# Reading the interface between a minibinder and a Bacillaceae protein

The starting design is a 76-residue minibinder that lays two helices against a largely helical surface of its target, a group-specific protein from Bacillaceae.

Target sequence: MKYETEQALRVKSLAMDVIEELMKDEPCYEARDLKQVSELFARCICDLVNVYTNISEDHQTTLSGTVIKARIGYNTLLKNTSINVRNNKHIEKRD

Starting design: GPLTGAEIAEDKRITEIAKEKLIESKQILLAKLDKTVNAPEGEMSAEEKREKLLEIKAEATERLGNVADIAALIIN

A model of the two together, with the target as the first chain:
């Protein structure tokens, strides 16, 4: 199993985690975060295709960047979910 | 000035549309990518895979760009 295959599997796994997070009905996502996640995922797919088609010749560097983009996208959604829950708890004060 | 109730409702509607389109686009693109990458060589030649992958790249740019444009309508 090559390094390229392992990194591509990590990107795929992160992308599936993003889908699972988005399918949850409870979290509210800001439009800015949805825009960022959409743009990052488009770039991830372009990176993967460029590697598989040899348009990108430096596969290791490209895939390392792809994993980073996928993690940023996932963390963008996860951070908002955790922050929104924590902020709601602090804001939901009886007055 | 502060957003009116109608503006808040419109922003929420647009955000929900962007979320729905993002989910749909990611599911479609991941399924196509997975099928193409994992196709046995006997079913899809290397050149056929290359052509399909380039189509998937263009589709991703179009679909996910559209989601980003929808979300951008309310970021100002």
């Amino acid at each position: 199993m090559k390094y390229e295959t392992e990194q591509a599997l990590r990107v795929k796994s992160l992308a599936m985690d993003v889908i699972e997070e988005l399918m949850k009905d409870e979290p509210c996502y800001e439009a800015r975060d949805l825009k960022q996640v959409s743009e990052l995922f488009a770039r991830c797919i372009c990176d993967l295709v460029n590697v598989y088609t040899n348009i990108s010749e430096d596969h290791q560097t490209t895939l390392s960047g792809t994993v980073i983009k996928a993690r940023i996208g996932y963390n963008t959604l996860l951070k908002n979910t955790s922050i929104n829950v924590r902020n709601n708890k602090h804001i939901e004060k009886r007055d | 000035g502060p957003l009116t109730g109608a503006e808040i409702a419109e922003d929420k509607r647009i955000t929900e549309i962007a979320k729905e389109k993002l989910i749909e686009s990611k599911q479609i693109l991941l399924a196509k990518l997975d099928k193409t990458v994992n196709a046995p060589e006997g079913e899809m030649s290397a050149e056929e895979k290359r052509e399909k992958l380039l189509e998937i790249k263009a589709e991703a740019t179009e679909r996910l760009g559209n989601v980003a444009d929808i979300a951008a309508l309310i970021i100002n």

Helix 1 runs along target Ile19, Leu22 and Phe41, while helix 2 follows the stretch from target Ala31 to Thr53. Target residues are always labelled as such; all others belong to the binder.

Each mutant is built from, and compared with, the best design so far, called the template. Every structure, and every gain, loss or lack of change in affinity, is a computational estimate rather than a measurement.

## 1. Leu29 to Trp

Problem: Leu29, in helix 1, rests against target Ile45. What happens when it becomes tryptophan?

Solution: Predicted affinity decreases sharply. The mutant cannot be placed reliably on the target, so its contacts are unknown. The indole ring may be too bulky here.

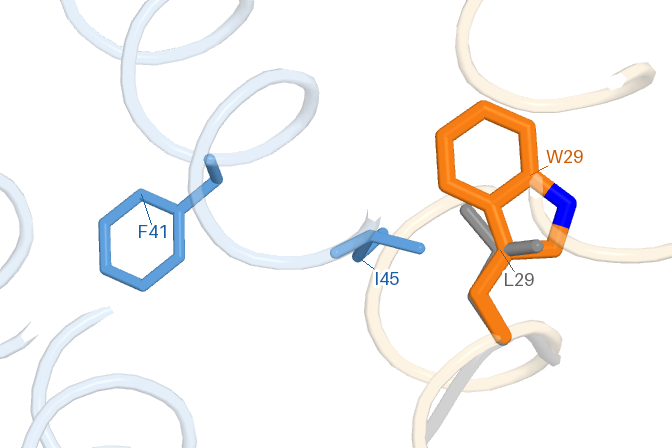
Leu29 to Trp beside target Phe41 and Ile45, with the old side chain gray, the new one orange and target residues blue. In every panel, a dashed line is a polar contact in that particular model; the discussion ignores those that don't recur across predictions.

## 2. Ala60 to Ile

Problem: Ala60 meets target Ile45 from helix 2. How does isoleucine fare there?

Solution: The mutation is computed to be highly unfavorable, and no dependable binding arrangement emerges. Alanine lets helices approach closely, and a branched side chain could hold them apart.

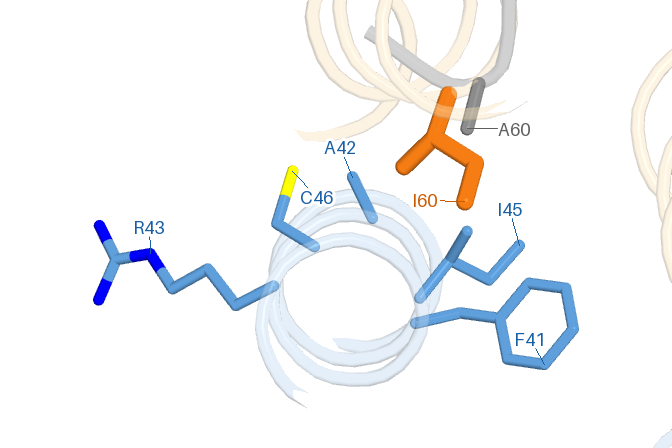
Ala60 to Ile, overlaid on the template's pose, near target Phe41, Ala42 and Ile45.

## 3. Leu64 to Phe

Problem: Leu64, in helix 2, contacts target Phe41 and Ala42, and its backbone hydrogen-bonds to target Ser38. What does phenylalanine do?

Solution: This mutant is predicted to bind far worse. Its position on the target is uncertain, but a rigid ring plausibly needs more room than the site offers.

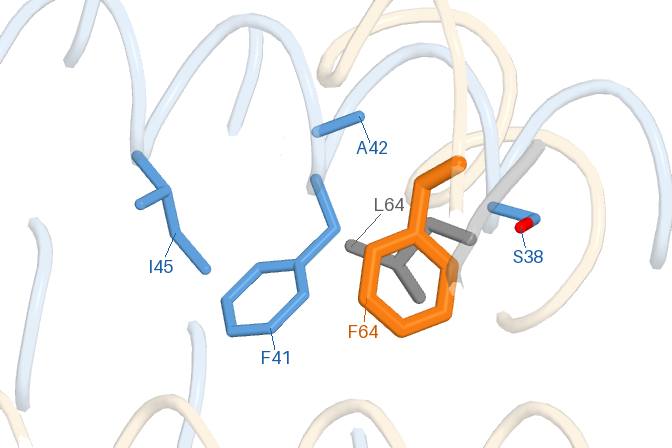
Leu64 to Phe, overlaid on the template's pose, near target Ser38, Phe41 and Ala42.

## 4. Leu22 to Trp

Problem: The binder's Leu22, in helix 1, nestles among target Leu22, Val37 and Ser38. How does tryptophan compare?

Solution: It is expected to reduce affinity greatly. The modelled complex is too uncertain to reveal contacts, though crowding is a reasonable guess.

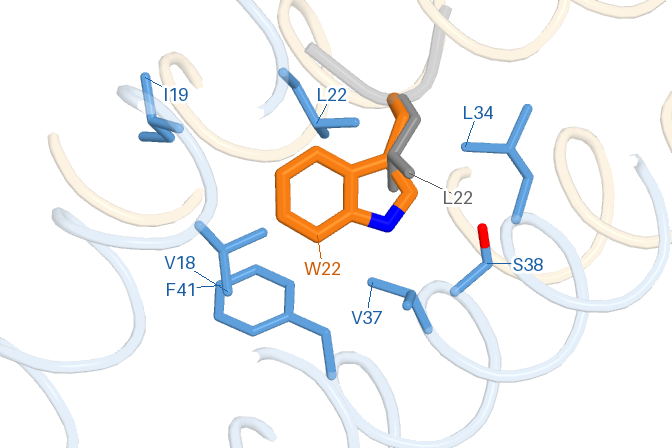
Binder Leu22 to Trp among target Leu22, Val37, Ser38 and Phe41.

## 5. Leu64 to Tyr

Problem: What if Leu64, next to target Ser38, Phe41 and Ala42, becomes tyrosine?

Solution: The mutation is predicted to be strongly deleterious, again without a trustworthy placement. Phenylalanine behaves alike, which points to the ring more than the hydroxyl.

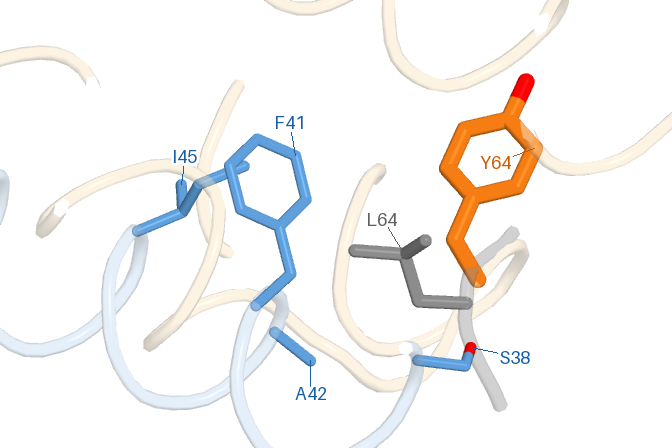
Leu64 to Tyr, overlaid on the template's pose, near target Ser38, Phe41 and Ala42.

## 6. Ala68 to Thr

Problem: Ala68, in helix 2, touches target Glu39. What follows from threonine?

Solution: Predicted affinity is about the same, and the starting design remains the template. Thr68 touches target Lys35 as well as Glu39. Ala72 loses target Lys35, while Leu29 gains target Phe41. A small, uncharged side chain seems to be accommodated.

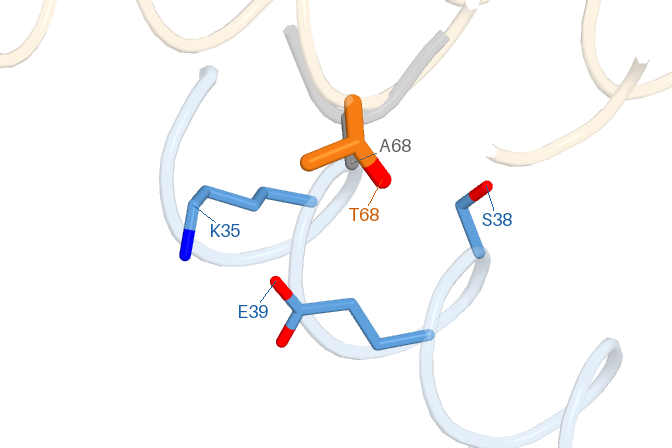
Ala68 to Thr with target Lys35, Ser38 and Glu39.

## 7. Ile74 to Ala

Problem: Ile74, at the end of helix 2, leans on target Ala31. What is the effect of alanine?

Solution: The mutation is expected to enhance affinity, and this mutant becomes the template. Ala74 only grazes target Ala31, Ala71 loses its contact with that residue, and Ala68 gains target Lys35. Removing bulk may let the helix end settle differently, though the contacts give no clear explanation.

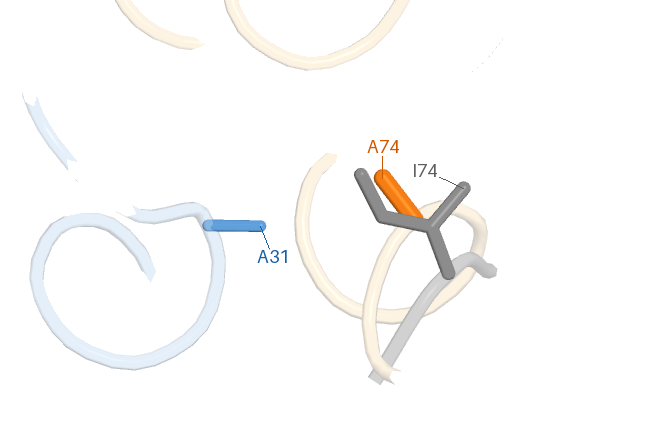
Ile74 to Ala beside target Ala31.

## 8. Ala72 to Trp

Problem: Ala72, in helix 2, lies against target Lys35. How does tryptophan perform?

Solution: The mutant is predicted to bind worse. Trp72 still contacts target Lys35, but Ala68 no longer does, and Ala71 returns to target Ala31. The ring finds no new partner and may undo the shift that accompanies Ala74.

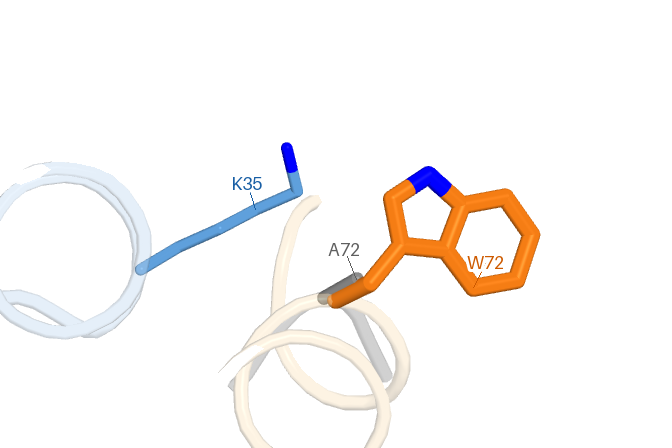
Ala72 to Trp beside target Lys35.

## 9. Ala68 to Asp

Problem: Ala68 now touches target Lys35 and Glu39. What does aspartate do between these opposite charges?

Solution: Predicted affinity decreases. Asp68 trades both packing contacts for a hydrogen bond from its backbone to target Lys35. Some contacts form elsewhere, but Leu64, Val67 and Ala71 each lose a partner. Since threonine is tolerated in the earlier template, repulsion from target Glu39 is a plausible cause.

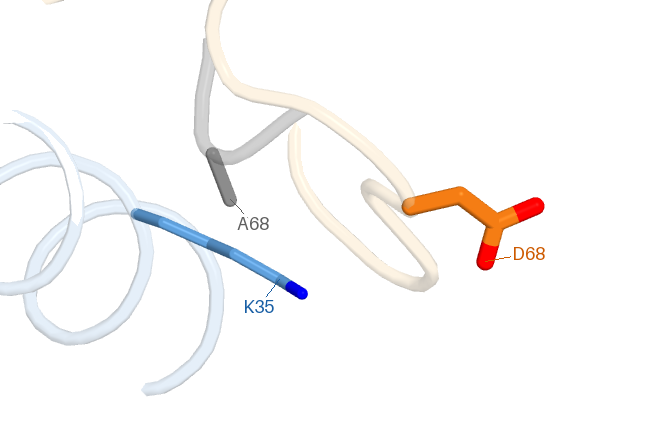
Ala68 to Asp near target Lys35, with the old binder overlaid on the new pose.

## 10. Lys26 to Leu

Problem: Lys26, in helix 1, lies across target Val18, Ile19 and Phe41. What happens with leucine?

Solution: Predicted affinity increases greatly, and Leu26 joins Ala74 in the template. Leu26 contacts target Ile19 and Phe41. Among other shifts, Thr15 and Ala71 reach target Ala31, while Leu30 leaves target Phe41. Leucine probably covers this hydrophobic patch without the cost of drawing a charged group out of water.

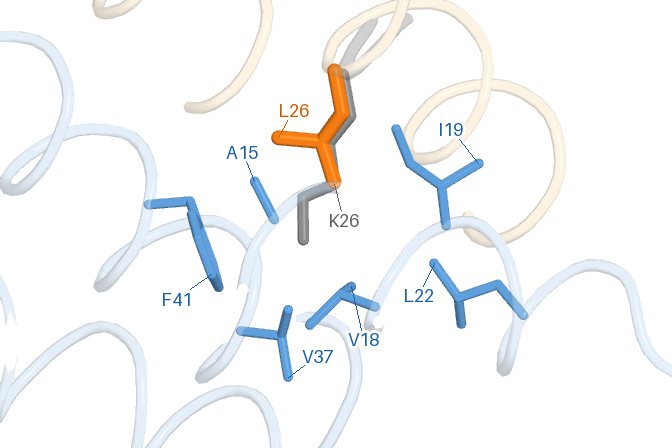
Lys26 to Leu among target Val18, Ile19 and Phe41.

## 11. Leu22 to Trp

Problem: The binder's Leu22 still contacts target Leu22, Val37 and Ser38. How does tryptophan fare with Leu26 one turn away?

Solution: It is computed to be very unfavorable. Trp22 keeps those partners and adds target Val18 and Phe41, but Leu26 loses target Phe41 and Arg50 loses its hydrogen bond to target Thr53. The ring appears to make its extra contacts by crowding a well-fitted interface.

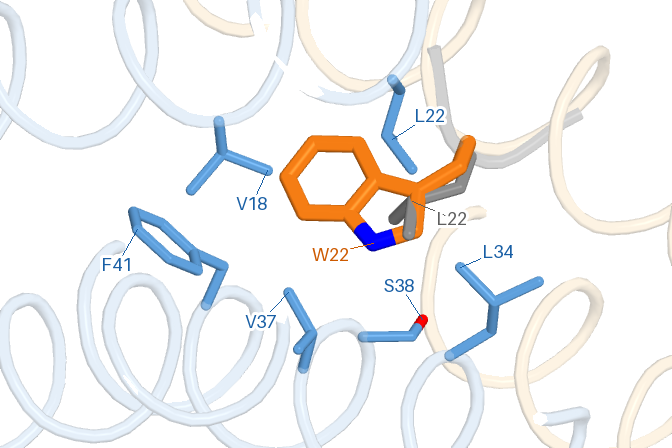
Binder Leu22 to Trp among target Val18, Leu22, Val37 and Phe41.

## 12. Leu53 to Ala

Problem: Leu53, in helix 2, touches target Val49, Tyr52 and Thr53. What does shortening it to alanine do?

Solution: The mutation is predicted to be neutral and is not kept. Ala53 retains only target Tyr52, while Leu54 picks up target Thr53, perhaps compensating.

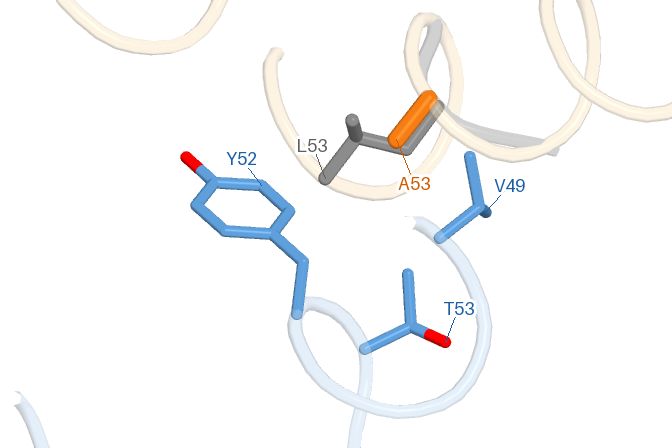
Leu53 to Ala with target Val49, Tyr52 and Thr53.

## 13. Ala6 to Glu

Problem: Ala6, early in helix 1, has no lasting contact with the target. What is the effect of glutamate?

Solution: Predicted affinity is essentially unchanged, so the template stands. Glu6 also has no consistent partner, and its charge is presumably too distant to matter.

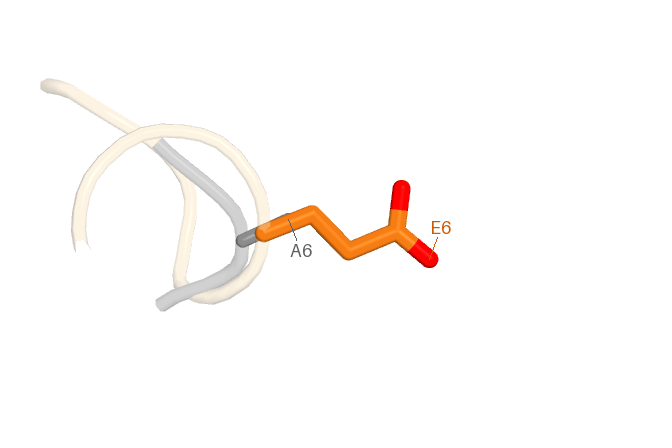
Ala6 to Glu, with no target residue near enough to draw.

## 14. Lys57 to Ala

Problem: Lys57, in helix 2, lies along target Cys46 and Val49 and hydrogen-bonds to target Asn50. How does alanine compare?

Solution: The mutant is predicted to bind about as well, and Lys57 stays. Ala57 keeps both packing contacts but lacks the hydrogen bond, which may be worth little because water competes for it.

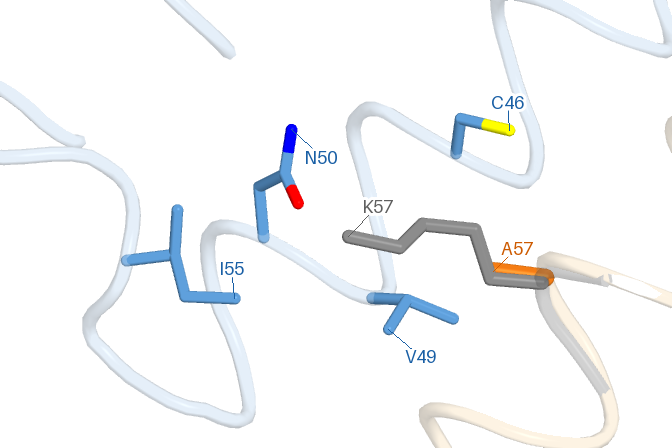
Lys57 to Ala with target Cys46, Val49 and Asn50.

## 15. Val37 to Leu

Problem: Val37, in helix 1 of the binder, meets target Tyr52. What follows from leucine?

Solution: The computed effect is neutral, and valine is retained. Leu37 touches the same tyrosine while Leu53 loses it, suggesting that packing is merely redistributed.

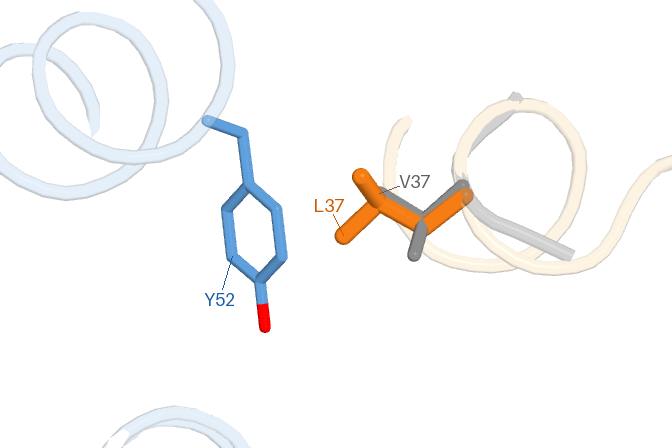
Binder Val37 to Leu beside target Tyr52.

## 16. Leu64 to Ala

Problem: Leu64 sits against target Phe41 and Ala42, with its backbone bonded to target Ser38. What happens with alanine?

Solution: Predicted affinity hardly moves, and the template keeps leucine. Ala64 only brushes target Ser38, Glu39 and Ala42. Contacts are lost at Ala68, Ala71 and Ala72, possibly offset as Lys19 and Leu22 reach target Leu34. The site seems to accept less bulk more readily than a ring, although the aromatic mutants use an earlier template.

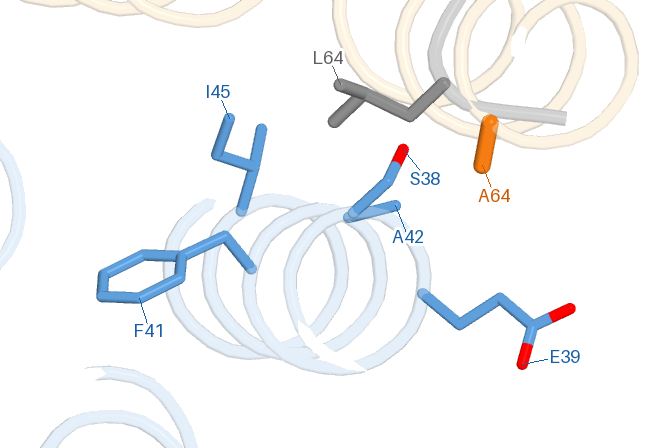
Leu64 to Ala with target Ser38, Glu39, Phe41 and Ala42.

## 17. Ala18 to Glu

Problem: Ala18, in helix 1, makes glancing contact with target Leu34. How does glutamate fare?

Solution: It is expected to reduce affinity and is set aside. Glu18 likewise only skims target Leu34, while Val67 loses target Ser38 and Ala71 loses target Ala31 and Lys35. A longer, charged side chain beside a nonpolar residue may disturb the seating of helix 2.

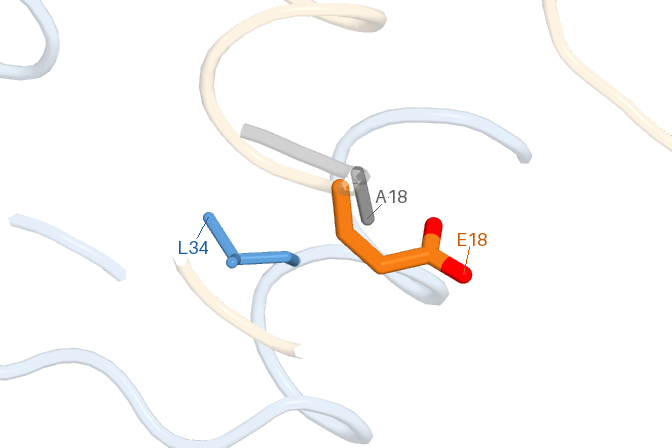
Ala18 to Glu beside target Leu34.

## What this target wants from a binder

The best design overall carries Lys26 to Leu and Ile74 to Ala, and is predicted to bind far better than the start.

Final design: GPLTGAEIAEDKRITEIAKEKLIESLQILLAKLDKTVNAPEGEMSAEEKREKLLEIKAEATERLGNVADIAALAIN

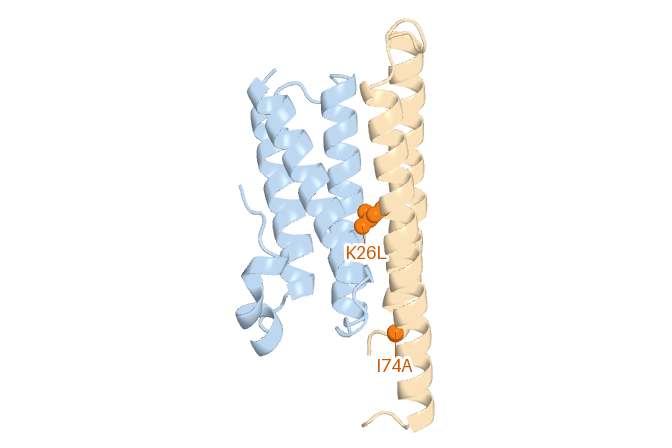
The final complex, with the target pale blue, the binder pale orange, and the changed side chains, Leu26 and Ala74, as orange spheres.

The predictions favor a core of modest-sized nonpolar side chains: leucine at position 26 against target Ile19 and Phe41, leucine at 22 against target Leu22 and Val37, and Leu29 and Ala60 against target Ile45. Toward the end of helix 2 they favor small residues, with alanine at 72 and 74, and alanine or threonine at 68.

The modelled interface also holds a salt bridge from Asp34 to target Lys12 and a hydrogen bond from Arg50 to the backbone of target Thr53, though no mutant tests either directly. Positions 53, 57 and 64 each tolerate alanine singly, 37 accepts leucine, and 6 accepts glutamate.

The predictions argue against tryptophan at 22, 29 or 72, phenylalanine or tyrosine at 64, isoleucine at 60, lysine at 26, glutamate at 18 and aspartate at 68. On this surface, they favor a close nonpolar fit over added bulk.